# Changes to a minibinder for a nucleotidyl transferase domain

A methionine at the very start of the target chain lay at one edge of the binding site, which also took in a helix and a strand rich in isoleucine. The target was a polymerase nucleotidyl transferase domain-containing protein from Candidatus Moranbacteria, and the binder had 82 residues. However plausible, the structures and binding effects here were computed, not measured.

Target sequence: MTKIQGLENYKSVEIQNTILSHIDYLREHFYLEDLDFSIQGIIPFGSRILGFPGRESDLDIKIQYIGSAREDDLFNALNNKKTRLNIEDIEVDFYPEKILTNC

Starting binder: QSERERRLREFVADFMAELAEQVDLMKAHGITFVRFPTPDGDTVDLTVHPDGSVAVTASDPELDALLQAEVAAFNEERRRRQ

Computed backbone of the complex, before any changes:
Amino acid sequence: MTKIQGLENYKSVEIQNTILSHIDYLREHFYLEDLDFSIQGIIPFGSRILGFPGRESDLDIKIQYIGSAREDDLFNALNNKKTRLNIEDIEVDFYPEKILTNC
Amino acid sequence: QSERERRLREFVADFMAELAEQVDLMKAHGITFVRFPTPDGDTVDLTVHPDGSVAVTASDPELDALLQAEVAAFNEERRRRQ
């Protein structure tokens, strides 16, 4: 699978599991403030994926979701400084994108 | 050219080696789509359909062709197993 600069020793599924477990933790501890969302897609992007990072670049992850949560509210909850995810000292920035329900 | 082909075949081999685990993770979490950017600026898009079959497309035509052959075999094997 794709190798993320700075995380080359991790499989993509391991990184995805870490992300999903973190979001589950935030749900369990009420950091998501009753936001209604269901993750449908995961899209890593940004300089660490394209091979041009500064050594201190964040890991940018787009989260496609369905549900009534507003994108801005979910963005603020997922990227709160008190609860921000780090993988091997690399900060993860989440970019939620609301999509239409596929019936 | 031959170095590019080697890199593409290595990517495909790595992708296919993890595909079953990736699909299982997606099904376990209700995820239907994951995009895998490549170092060359291309993308590989993985979609999991409700029947358990997968669709893989790549923005690079050569990579896409290599993946299509492997994914067809993957889907065929999973269909045989039900």

The binder's first helix lay against the target helix, and its first strand paired with target Q40 and I42. Each mutant was compared with the template, meaning the best design so far.

## 1. D14->E

Computed binding stayed about level. In the binder's first helix, D14 had grazed target M1, and the longer glutamate rested against it. Binder P37 meanwhile lost its backbone hydrogen bond to target T2. The change was not kept.

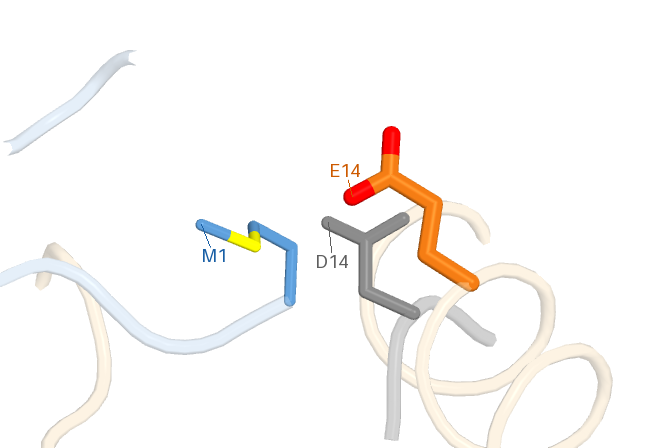
D14->E beside target M1, with the old side chain in gray, the new one in orange and target residues in blue. The close-ups each come from a single predicted structure, whose polar contacts are dashed; some don't hold up in repeat predictions, and the text doesn't count them.

## 2. F33->A

Predicted affinity fell. In the binder's first strand, F33 had covered target I43 and made backbone hydrogen bonds to target Q40 and I42. Alanine only brushed target Q40 and G41, and binder T32 lost its backbone bond too. The ring probably helped hold the paired strands together.

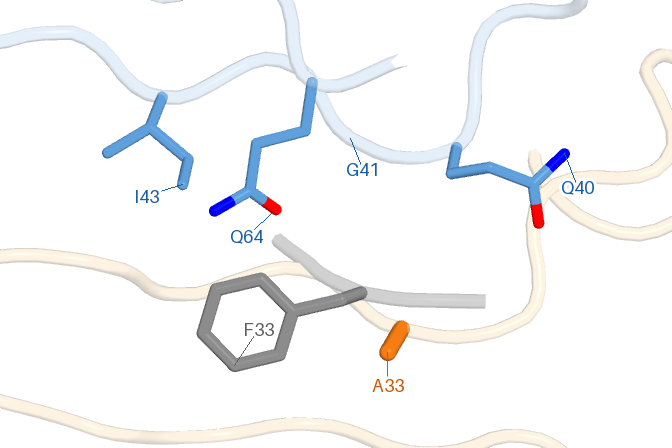
F33->A with target Q40, G41, I43 and Q64.

## 3. I31->L

This mutant was predicted to bind more tightly, and it became the template. In the loop before the binder's strand, I31 had sat against target L20, I39 and I42. Leucine kept all three and added target Q40. Branching farther from the backbone may have suited this hydrophobic patch, though the contacts changed only modestly.

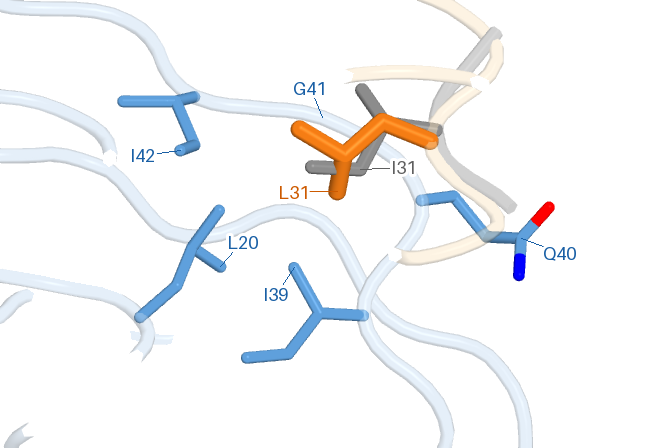
I31->L among target L20, I39, Q40, G41 and I42.

## 4. Q22->L

Computed binding went down. Q22, in the binder's first helix, had touched target V13 and hydrogen-bonded to target Q16. Leucine lay against target S12 and V13 but could not make that bond, and binder E21 lost its salt bridge to target K11. The extra nonpolar contact apparently did not repay these losses.

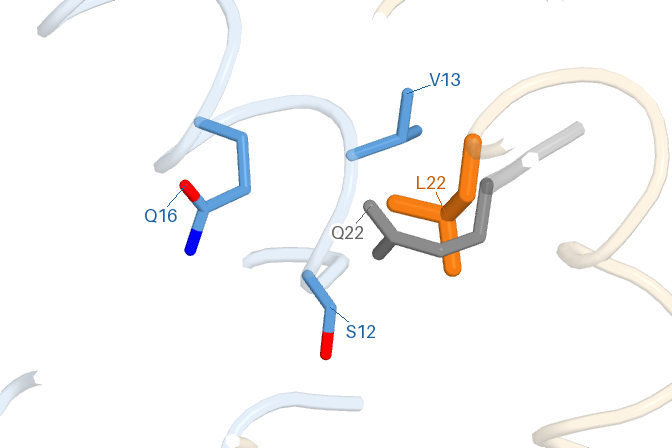
Q22->L near target S12, V13 and Q16.

## 5. L31->N

Predicted affinity fell sharply. The mutant could not be placed reliably on the target, so its contacts were unknown. A polar amide was probably a poor substitute for the binder's leucine among the nonpolar side chains of target L20, I39 and I42.

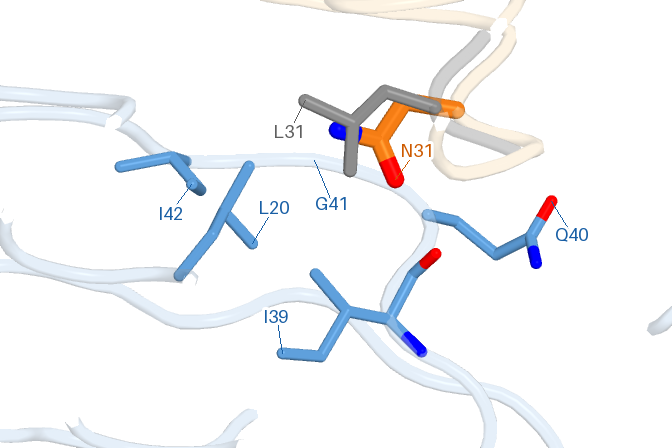
L31->N with target L20, I39, Q40, G41 and I42.

## 6. H29->Y

Computed binding went up, and the tyrosine joined L31 in the template. Near the end of the binder's first helix, H29 had leaned on target L20. Tyrosine kept that contact and added a hydrogen bond to target N17. A larger ring with a polar tip seemed to suit a leucine flanked by polar residues. Binder P37 also regained a backbone bond to target T2.

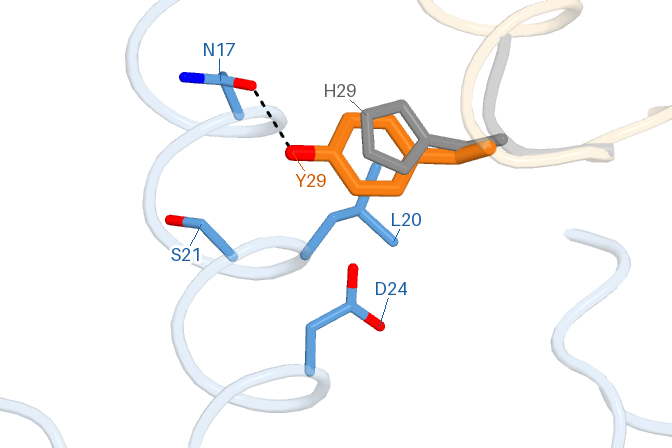
H29->Y facing target N17, L20, S21 and D24.

## 7. D14->E/L31->V/P39->E

Predicted affinity hardly moved, so the template stood. Binder E14 again reached target M1, while V31 kept only target L20 of leucine's partners. Position 39, in the loop after the binder's strand, made no lasting contact as either residue. A smaller hydrophobic side chain at 31 appeared tolerable, although the other changes could have masked a cost.

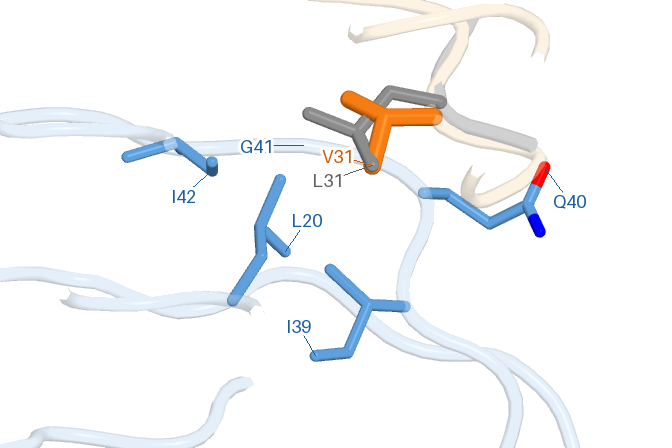
L31->V with target L20, I39, Q40, G41 and I42.

## 8. V34->I

The mutant was predicted to bind more weakly. V34, in the binder's strand, had only skimmed target Q16 and I42. Isoleucine pressed against Q16, but binder E18 lost contact with target M1, and binder P37 no longer nestled against target T2. The added bulk may have nudged the interface, though the contacts gave no clear explanation.

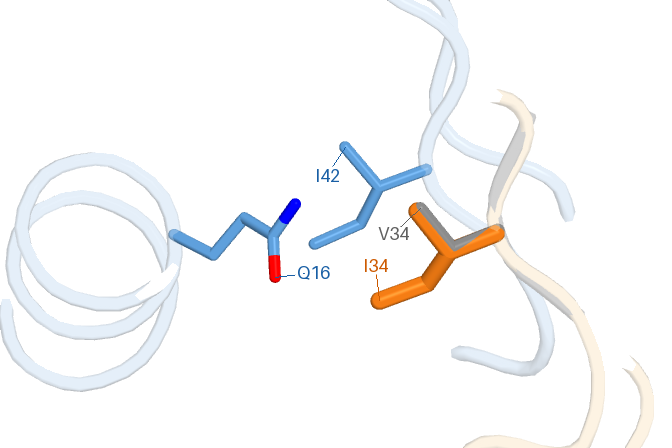
V34->I beside target Q16 and I42.

## 9. Q22->L

On the template carrying Y29, computed binding went down with this change as well. The binder's leucine again met target S12 and V13 at the expense of the hydrogen bond to target Q16, and the salt bridge from binder E21 to target K11 again disappeared. The repeat strengthened the case for a polar side chain here.

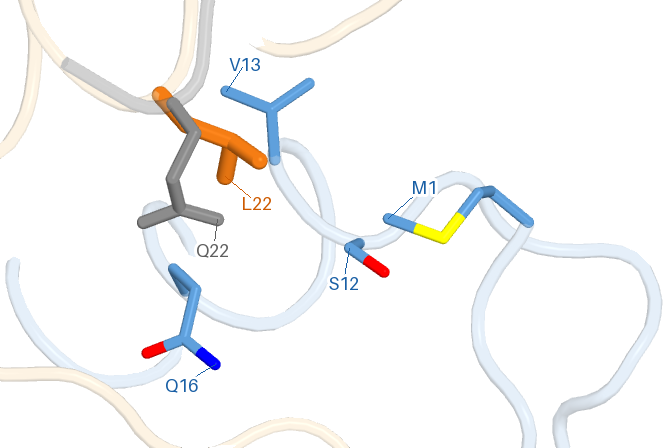
Q22->L with target M1, S12, V13 and Q16.

## 10. F33->L

Predicted affinity fell. Unlike alanine, leucine preserved the binder strand's backbone bonds to target Q40 and I42, but it too lost contact with target I43. Strand pairing alone thus seemed insufficient, and the broad phenyl ring probably mattered for covering that isoleucine.

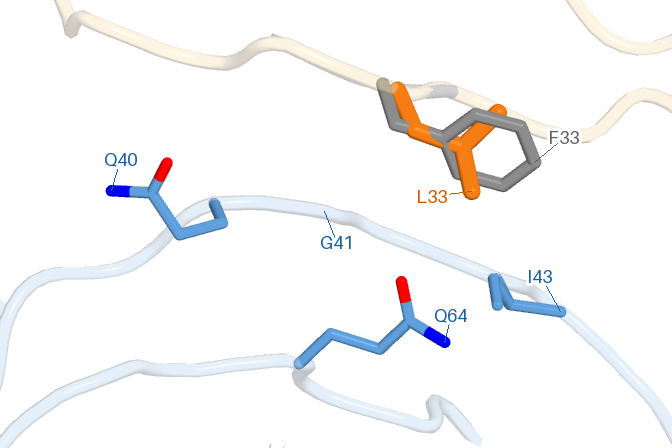
F33->L with target Q40, G41, I43 and Q64.

## 11. T38->D/P39->E/R81->A

This mutant was predicted to bind more tightly, and all three changes entered the template. None of the original residues had held a contact with the target. At the end of the binder's strand, D38 now lightly touched target I49 and L50, while E39 lay against L50, presumably through its methylene groups. A81, in the binder's second helix, stayed clear of the interface. The wider footprint may have helped, but no single change could be credited, and E39 had made no such contact in mutant 7.

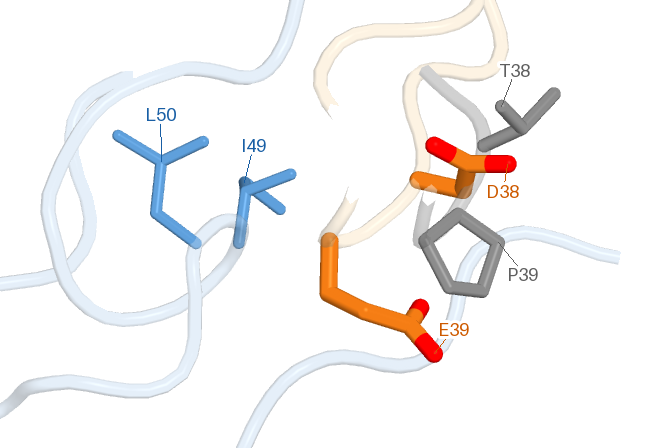
T38->D and P39->E near target I49 and L50.

## 12. F36->H

Computed binding went down steeply. In the binder's strand, F36 had rested against target M1 and S12. Histidine instead hydrogen-bonded to target Q16, and the binder shifted, parting its F15 from target M1 and breaking the salt bridge to target K11. A nonpolar ring beside the methionine probably anchored this end of the interface.

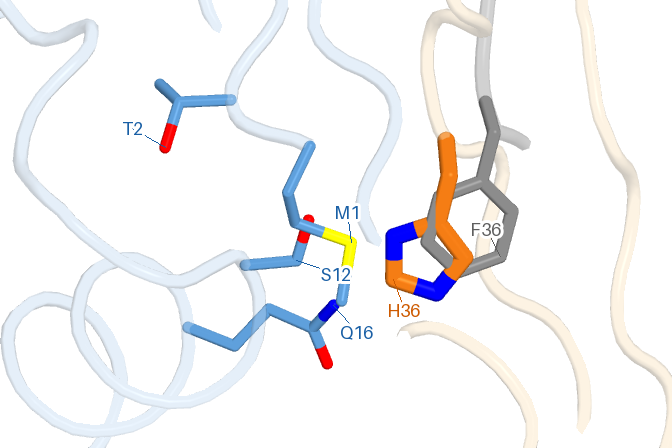
F36->H with target M1, T2, S12 and Q16.

## 13. Y29->V

Predicted affinity fell a long way. In this template, binder Y29 had hydrogen-bonded to both target N17 and S21. Valine still touched target L20 but made neither bond, and binder L31 slipped off L20. A short, purely nonpolar side chain apparently lacked the reach and polar tip that suited this spot.

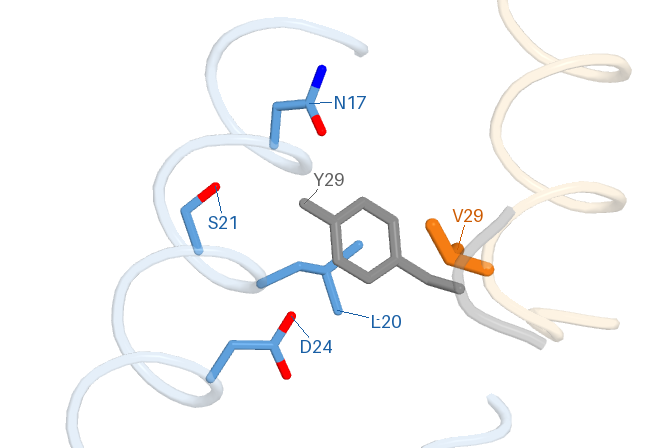
Y29->V facing target N17, L20, S21 and D24.

## 14. L31->R

The mutant was predicted to bind far more weakly. As with asparagine, no dependable arrangement of the complex emerged. Placing a charge where the binder's leucine had met target L20, I39 and I42 was probably costly, which again pointed to a need for a hydrophobic residue.

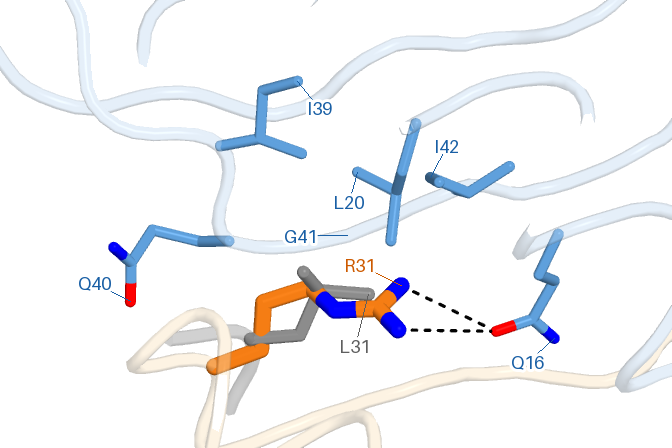
L31->R with target Q16, L20, I39, Q40, G41 and I42.

## 15. E18->L/Y29->R/P37->F

Computed binding went down. In the binder's first helix, L18 lost glutamate's contact with target K11 and only grazed target M1. Binder R29 kept target L20 but traded the hydrogen bonds to target N17 and S21 for a salt bridge with target D24. In the binder's strand, F37 retained target I49 and a backbone bond to target T2 but lost target P44. The new salt bridge did not rescue the combination, and the cost could not be assigned to one change.

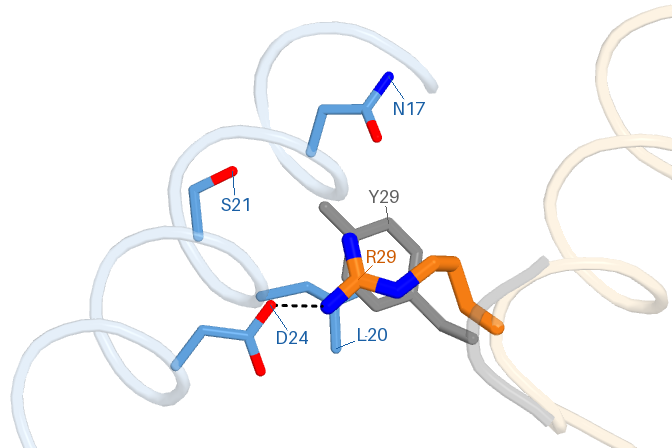
Y29->R with target N17, L20, S21 and D24.

## 16. Q22->L/Y29->N/F33->G

Predicted affinity fell drastically. The mutant's position on the target was too uncertain to read contacts from. It lacked the binder side chains that had bonded to target Q16, N17 and S21 and covered target I43. Replacing each of them singly had already lowered computed binding, so the losses may have compounded.

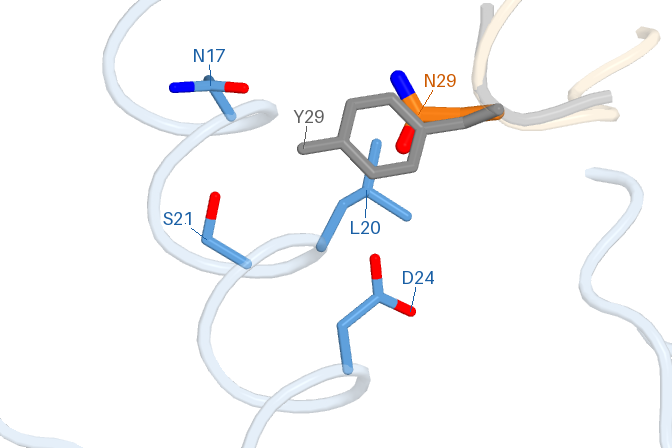
Y29->N, with the mutant laid onto the earlier design's pose, beside target N17, L20, S21 and D24.

## The final design and what the target favored

Mutant 11 was the best overall, carrying H29->Y/I31->L/T38->D/P39->E/R81->A. It was predicted to bind far more tightly than the starting binder, with a confidently modelled interface.

Final binder: QSERERRLREFVADFMAELAEQVDLMKAYGLTFVRFPDEDGDTVDLTVHPDGSVAVTASDPELDALLQAEVAAFNEERRRAQ

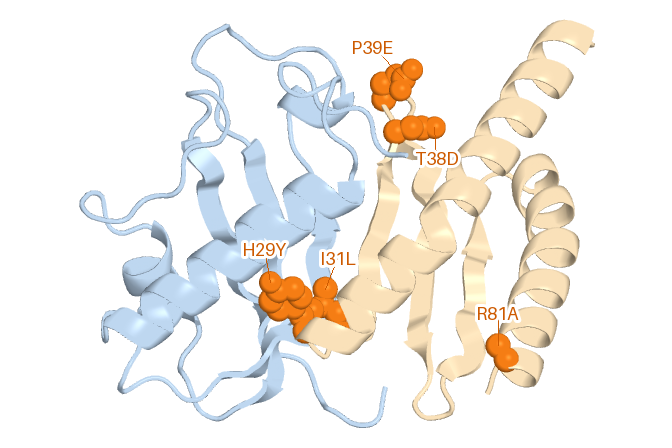
The final complex, with the target in pale blue, the binder in pale orange and the side chains that differ from the start as orange spheres.

The predictions favored a binder strand paired with target Q40 and I42 and supported by nonpolar side chains: phenylalanine at 33 over target I43, phenylalanine at 36 beside target M1, and leucine at 31 against target L20, I39 and I42. Along the binder's helix, they favored hydrogen-bonding groups, with Q22 meeting target Q16 and Y29 reaching across target L20 to N17 and S21. The salt bridge from binder E21 to target K11 accompanied these but was never changed directly. Binder D38 and E39, near target L50, were supported only as a set with A81.

The changes to avoid, on these predictions, were polar or charged residues at binder position 31, histidine at 36, smaller side chains at 33, valine at 29, leucine at 22 and the bulkier isoleucine at 34.